The starting design is an 89-residue helical minibinder that lies against the β-strands of a Lysinibacillus ATPase of the T2SS/T4P/T4SS family. The target sequence may represent a single domain of that protein.

Target: MQNFESVVERKCEQLLLKAYHFGASDLLLVPESGRYRIYFRKYDKLLQAGELPNNLAERMISFYKFSAALDISERRKPQSGSFQKAMEQDQYAFRVSTLPSVFLKESLIIL

Starting design: SRIDELKRLVRKRLDEVEAAKTKKERADVIMVLFSDMENHVPSLGDVKRIRKYYDEALAKYPNNPKKRELARDGKNYATLLIIKLKAQQ

A model of the two together, with the target as the first chain:
């Protein structure tokens, strides 16, 4: 079914693949100055990898939370969970952590 | 000092998370950990030191999932705080 949710799902998968191929240990979506910034962490070094408009980022965060069986409506408490995704030939478990705003909006970290 | 007190609180939360019996109880301990950091209003330098302290915890407990979960979340929170504090400079 082609709809907005399918587009968001594909963007979420593409972002995970990008982080995976980069060799990142962590993918971070962080709200900054009217947008979200994408960070990859590799060897304890935080590298800016792009940005997203707020509306798209918020929907992608909701999709990652849904995938990890988190409470989508809960944005003020930390949550963590996991989901599995096939990367190449193997299943990988991705740990999703949502963190209460150090900023005005929720941050998401995928391990 | 503030950093010594923060480290003491991290050690306390590591012990508390070990005693937690459910995923919800562990999340509650982690929530208190974030409050500890907010209440002490750390400098950028202090946040970097506490993040390193979480790395030390991860190295110390390679086979303890509960303590590792808390240390990862604490390190991630410290990372977000560093981003925020740098943006204020």
């Amino acid at each position: 079914m082609q709809n907005f949710e399918s587009v968001v799902e594909r963007k979420c998968e593409q972002l995970l693949l990008k982080a995976y191929h980069f060799g990142a240990s962590d993918l971070l979506l962080v709200p900054e100055s009217g947008r979200y910034r994408i960070y990859f962490r590799k060897y304890d070094k935080l590298l800016q990898a792009g940005e997203l408009p707020n509306n798209l980022a918020e929907r992608m965060i909701s999709f990652y939370k849904f995938s990890a069986a988190l409470d989508i409506s809960e944005r003020r408490k930390p949550q963590s969970g996991s989901f599995q995704k096939a990367m190449e030939q193997d299943q990988y478990a991705f740990r999703v952590s949502t963190l209460p705003s150090v900023f005005l909006k929720e941050s998401l970290i995928i391990l | 000092s503030r950093i010594d007190e923060l480290k003491r609180l991290v050690r306390k939360r590591l012990d508390e998370v070990e005693a937690a019996k459910t995923k919800k109880e562990r999340a509650d301990v982690i929530m208190v950990l974030f409050s500890d950091m907010e209440n002490h209003v750390p400098s950028l330098g202090d946040v970097k030191r506490i993040r390193k302290y979480y790395d030390e915890a991860l190295a110390k407990y390679p086979n303890n999932p509960k303590k590792r979960e808390l240390a990862r979340d604490g390190k991630n929170y410290a990372t977000l705080l560093i981003i925020k504090l740098k943006a204020q400079q």

Helix 4 of the binder supplies most of the interface. Its N76 rests on target I109, L80 on target V30, L99 and S107, and I83 on target Y39, L46 and F103. From helix 2, M31 and F34 cover the target's loop residues K77 and P78 and the nearby L99 and P100. None of these binders has been made or assayed, so all structures and binding effects are predictions.

## Design 1: I82E

Substituting I82E in helix 4 is predicted to boost binding greatly. The isoleucine has no lasting contact with the target, whereas the glutamate forms a salt bridge with target R41 and lies against target L46. Other contacts rearrange too: binder R51 replaces K75 as the partner of target D44, and binder D55 no longer sits near that like charge. The gain may therefore reflect this wider adjustment as well as the new ion pair. This design becomes the parent.

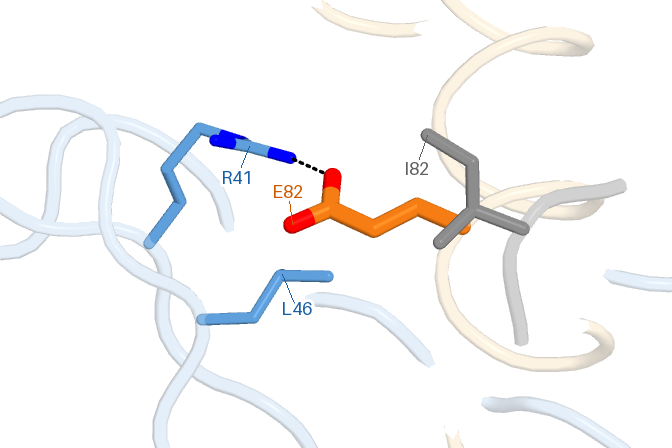
I82E beside target R41 and L46, with the old side chain in gray, the new one in orange and target residues in blue. Throughout, dashed lines are the polar contacts of just the one model drawn; only those that persist from model to model count as bonds in the text.

## Design 2: F34L

F34L, in helix 2, leaves predicted binding about the same. The phenylalanine touches target P78, L99 and P100, while the smaller leucine reaches only P100. The ring's extra coverage appears dispensable here, but removing it brings no benefit, and F34 stays.

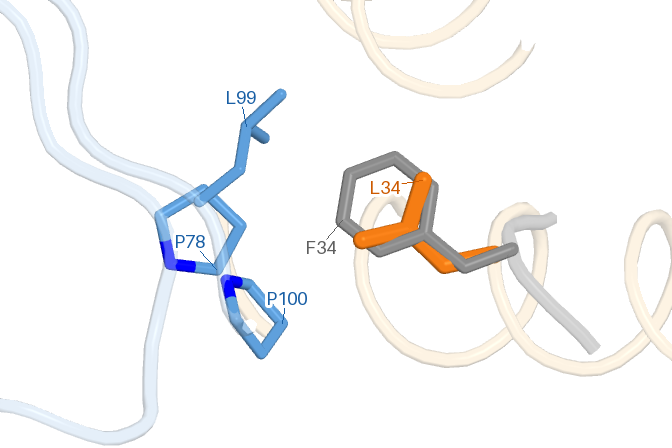
F34L with target P78, L99 and P100.

## Design 3: L80F

The L80F design is a poorer predicted binder than its parent. From helix 4, the leucine fits among target V30, L99 and S107, whereas the phenylalanine only grazes S107. Binder T79 also loses target L28, and binder K84 loses target V102. A rigid ring probably fits this site badly and disturbs the neighbouring helical turns, so leucine is retained.

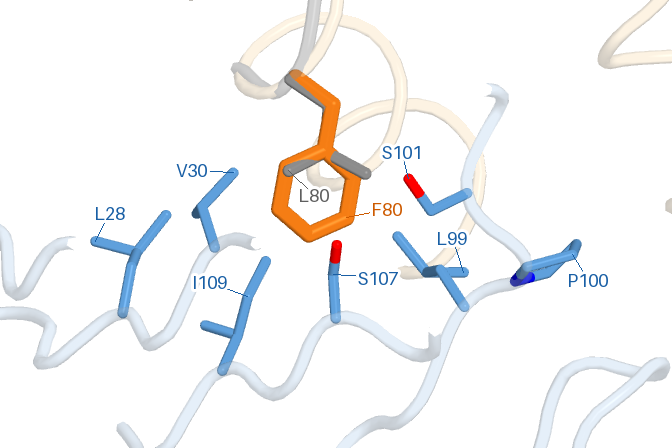
L80F among target residues including V30, L99 and S107.

## Design 4: S43T

Predicted binding is essentially unchanged by S43T. Threonine adds a methyl group to a binder loop position where neither residue makes a persistent target contact. The substitution is not carried forward.

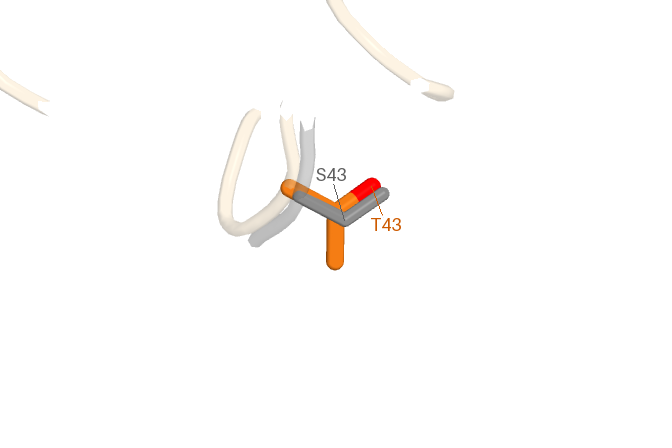
S43T, with no target residue near enough to show.

## Design 5: E82F

With E82F, the design is expected to bind about as well as the parent. The salt bridge to target R41 disappears, and the ring only brushes target L46. Since phenylalanine matches glutamate without a charge, the salt bridge alone is unlikely to explain the earlier gain. Removing isoleucine, whose β-branched side chain is somewhat constrained in a helix, may have contributed, although the contacts cannot settle this. The parent keeps E82.

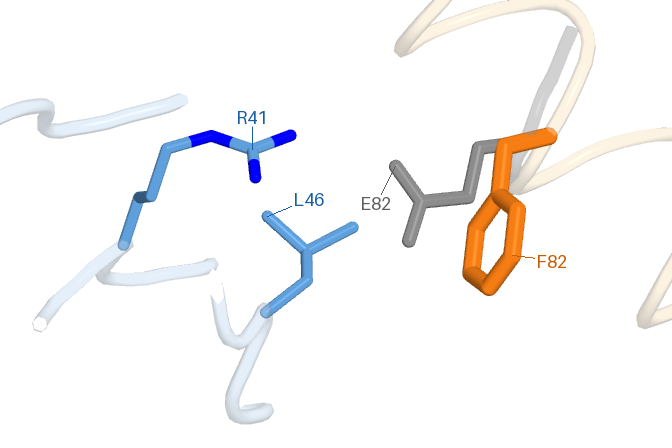
E82F next to target R41 and L46.

## Design 6: D73H

D73H, in helix 4, gives a better predicted binder. In the parent, the aspartate makes only glancing contact with target P78 and L99. Histidine settles against both and against target Q79. Its flat, largely neutral ring plausibly suits this partly nonpolar surface better than a short carboxylate, which is costly to remove from water. H73 is carried forward.

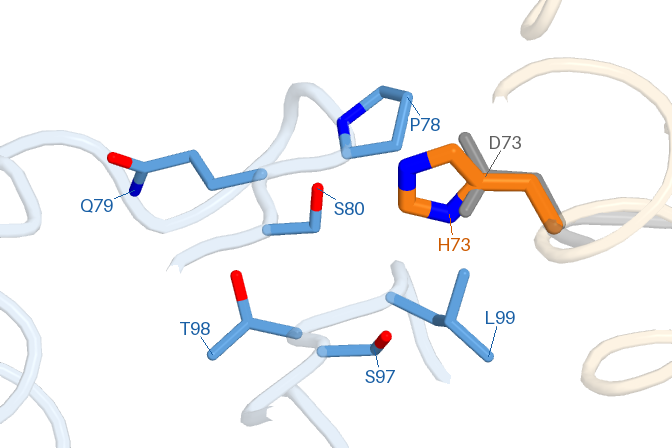
D73H with target P78, Q79, S80, S97, T98 and L99.

## Design 7: N76F

One helical turn further along, N76F is predicted to boost binding. The asparagine hydrogen-bonds to target S97 and touches I109. Phenylalanine gives up that bond but spreads across target L28, S97, T98, L99, S107, L108 and I109. Binder H73 also gains a hydrogen bond to the backbone of target Q79, while binder F34 loses target P100. Burying this broad patch of strand surface probably outweighs the losses, and the design becomes the parent.

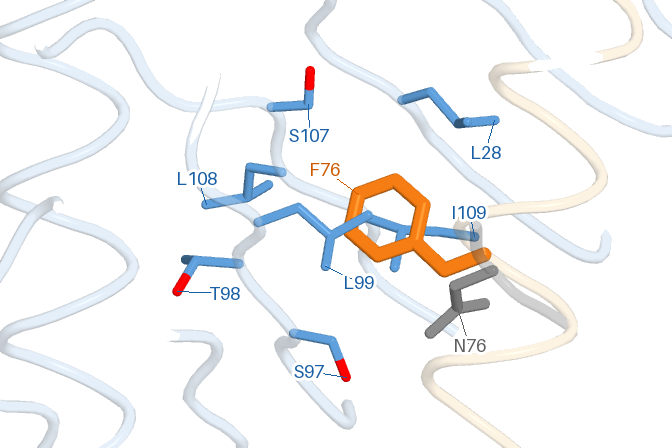
N76F against target residues including L28, S97, L99 and I109.

## Design 8: S43T

Repeated in the new parent, S43T again has no appreciable effect on predicted binding. The loop residue still does not engage the target. Elsewhere, binder E69 comes against target S80 and binder H73 loses its packing with target Q79, with no evident net consequence. Serine remains.

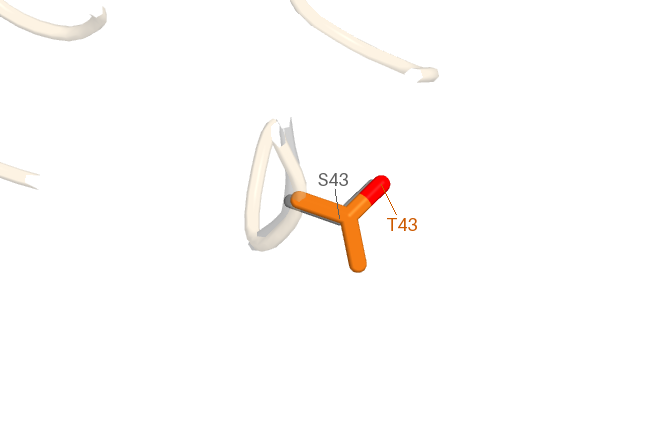
S43T in the later parent, with no target residue within drawing range.

## Design 9: H40R+A71I

The double substitution H40R+A71I yields a better predicted binder. Neither position 40, in a binder loop, nor position 71, in helix 4, has a stable target contact before or after. The only new interaction is a hydrogen bond from binder E69 to target S80, so the contacts explain little. An indirect effect on the binder's fold is possible, but neither substitution can be credited separately. Both pass into the parent.

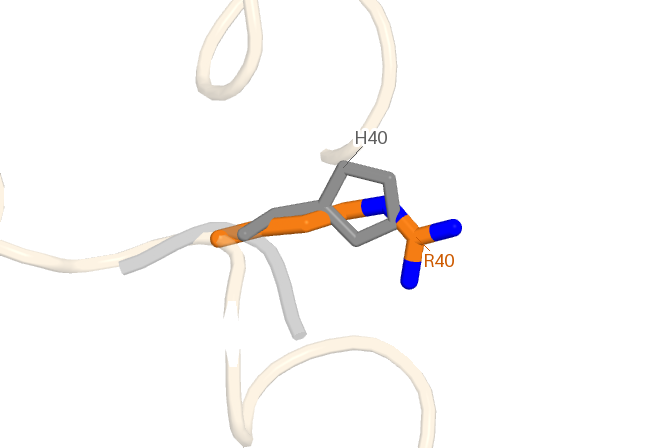
H40R, with no target residue close enough to appear.

## Design 10: H73I

H73I is predicted to diminish binding. In this parent, the histidine lies against target P78 and S97 and hydrogen-bonds to the backbone of target Q79 and T98. The isoleucine side chain cannot form such bonds and merely skims target S80, S97 and L99. Helix 2 loses contacts as well, with A27 and F34 leaving target P78 and M31 leaving target P100. The site seems to reward a flat, polar ring over simple hydrophobicity, and H73 is kept.

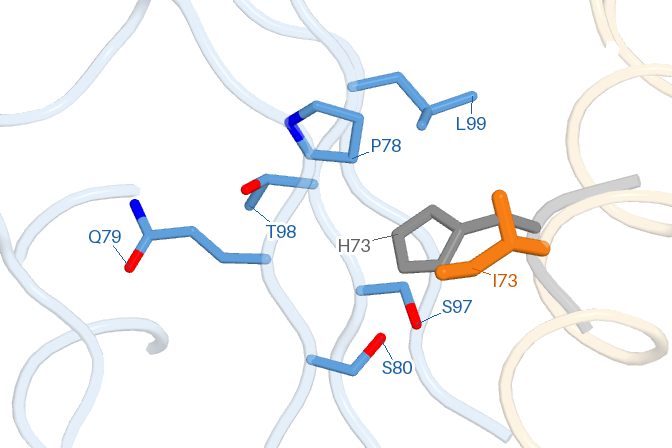
H73I amid target residues including P78, Q79, S97 and T98.

## Design 11: Y77W+E82R

Combining Y77W+E82R in helix 4 produces a far poorer predicted binder. The tyrosine rests on target L99, which the larger tryptophan hardly reaches. At position 82, arginine keeps contact with target L46 and adds a hydrogen bond to the backbone of target D44, but it puts a positive charge beside target R41 in place of the salt bridge. Repulsion is a plausible cause, given that neutral phenylalanine is tolerated there, though the tryptophan may also be responsible. Neither substitution is adopted.

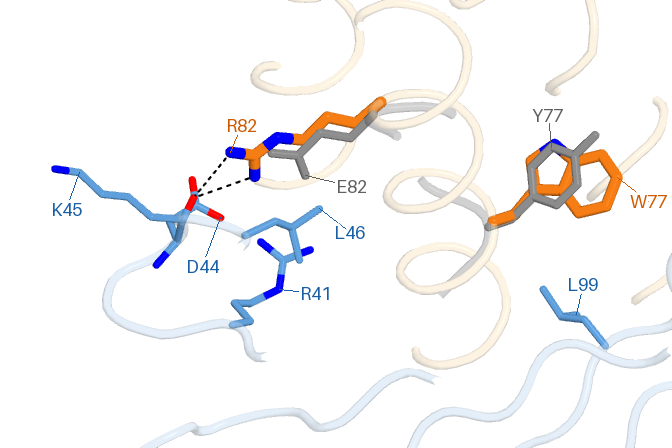
Y77W+E82R with target R41, D44, K45, L46 and L99.

## Design 12: G45E

G45E, in helix 3, makes little difference to predicted binding. Neither glycine nor glutamate holds a contact with the target. Binder K24 comes near the like-charged target K77, without an apparent net penalty. The parent is unchanged.

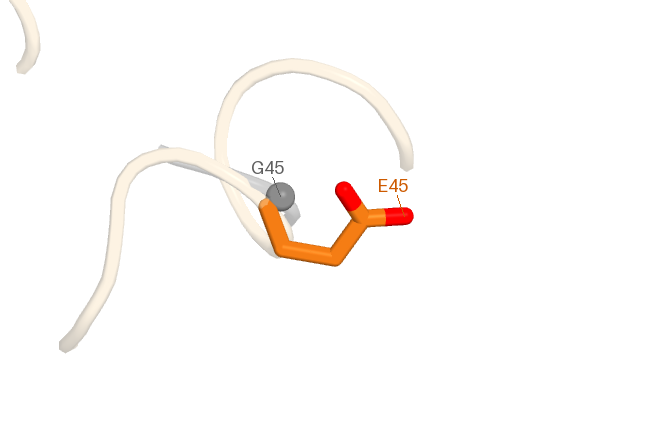
G45E, with no target residue close enough to draw.

## Design 13: A27Y

In helix 2, A27Y is predicted to diminish binding. Alanine already touches target K77 and P78, and the much larger tyrosine gains no further partner. Binder F34 loses target P78, although binder H73 gains target L99. The added bulk may alter how helix 2 sits against the target loop, and alanine is retained.

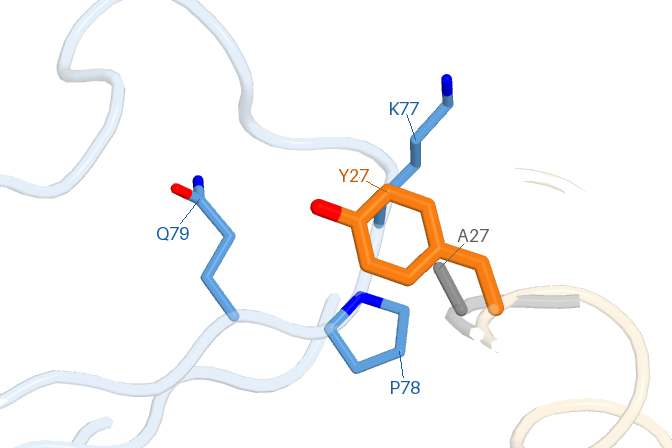
A27Y beside target K77, P78 and Q79.

## Design 14: F76M

F76M makes the design a poorer predicted binder. Methionine preserves most of the ring's contacts but no longer reaches target L28, and binder H73 loses its hold on target S97. A flexible, slimmer chain probably fills the site less completely than an aromatic ring, even though both are hydrophobic. F76 stays.

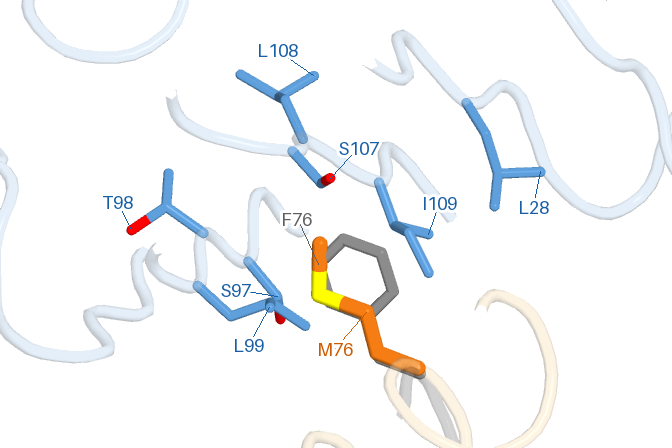
F76M over target residues including L28, S97, L99 and I109.

## Design 15: A27M

The A27M design is a poorer predicted binder than the parent. Methionine keeps the alanine's contact with target P78 but not with K77. Binder H73 loses both target S97 and its hydrogen bond to the target T98 backbone, while binder K24 approaches the positive charge of target K77. Together with A27Y, this suggests that there is little room at position 27, whether the larger residue is rigid or flexible. The substitution is dropped.

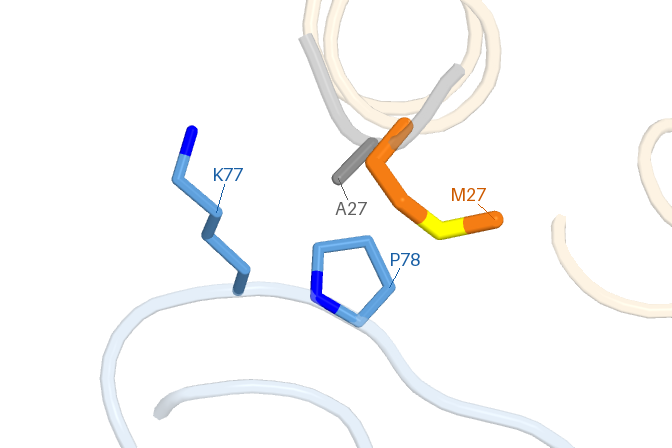
A27M alongside target K77 and P78.

## Design 16: F76N

The reversion F76N is predicted to diminish binding. Asparagine recovers its hydrogen bond to target S97, but its packing is limited to target L99 and I109. Binder H73 also loses its bonds to the target backbone, and a new salt bridge between binder D28 and target K77 does not compensate. The result agrees with design 7 and suggests that F76, which is kept, also helps to position H73.

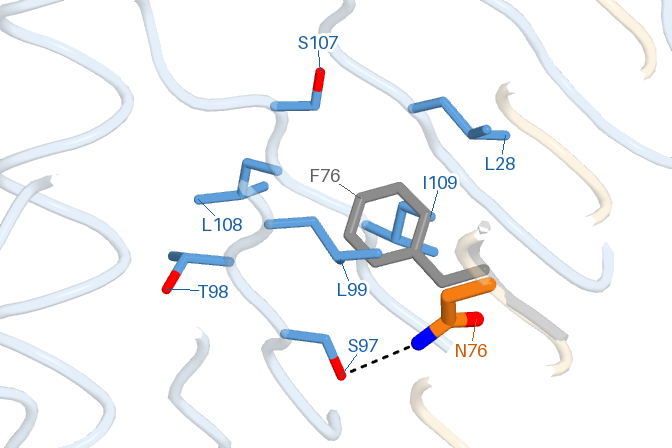
F76N with target residues including L28, S97, L99 and I109.

## Design 17: R72L

R72L, in helix 4, is roughly neutral for predicted binding. The arginine lies against target R95 despite their like charges. Leucine keeps that contact, removes the repulsion and also reaches target L111. These changes look favorable, so the contacts do not explain the absence of a gain. The parent retains R72.

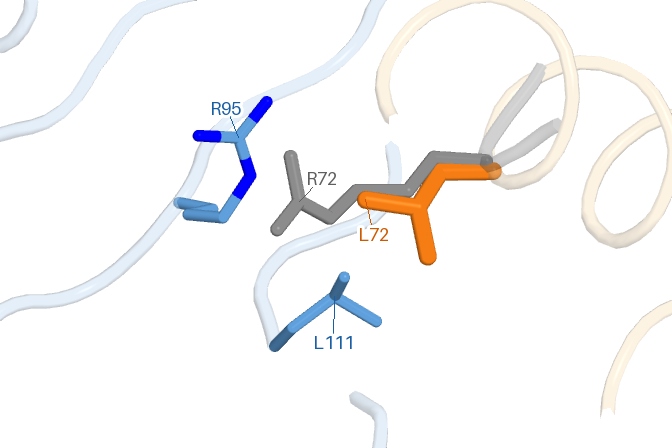
R72L near target R95 and L111.

## The resulting binder

The best design overall is design 9, which carries H40R+A71I+D73H+N76F+I82E. It is a far better predicted binder than the starting design, and its interface is modelled with confidence.

Final sequence: SRIDELKRLVRKRLDEVEAAKTKKERADVIMVLFSDMENRVPSLGDVKRIRKYYDEALAKYPNNPKKRELIRHGKFYATLLEIKLKAQQ

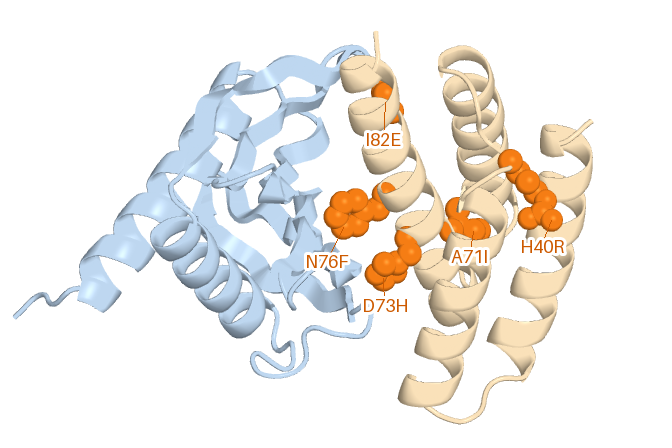
The final complex, with the target in pale blue, the binder in pale orange and the side chains of H40R+A71I+D73H+N76F+I82E as orange spheres.

## What the target asks of a binder

The predictions favor a helix laid closely across the target's strands, with binder positions 73, 76 and 80 at the center of the interface. Position 76 does best with phenylalanine, which covers the patch around target L28, L99 and I109 more fully than methionine or asparagine. Position 73 favors histidine, which combines packing with hydrogen bonds to the target backbone, over aspartate or isoleucine. At position 80, leucine suits target V30, L99 and S107 better than phenylalanine, so an aromatic ring that helps at one turn can hurt at the next. Binder T79 and I83 extend the interface over target L46, though neither is varied here.

Beside target R41, position 82 favors glutamate over isoleucine and accepts phenylalanine about equally, while arginine is best avoided there, at least together with W77. On helix 2, the predictions favor a small residue at position 27 against target K77 and P78, and disfavor tyrosine or methionine. Binder positions 34, 43, 45 and 72 tolerate the substitutions tried without benefiting from them. Binder R40 and I71 are worth keeping as a pair, since together they improve predicted binding although neither has a lasting contact with the target.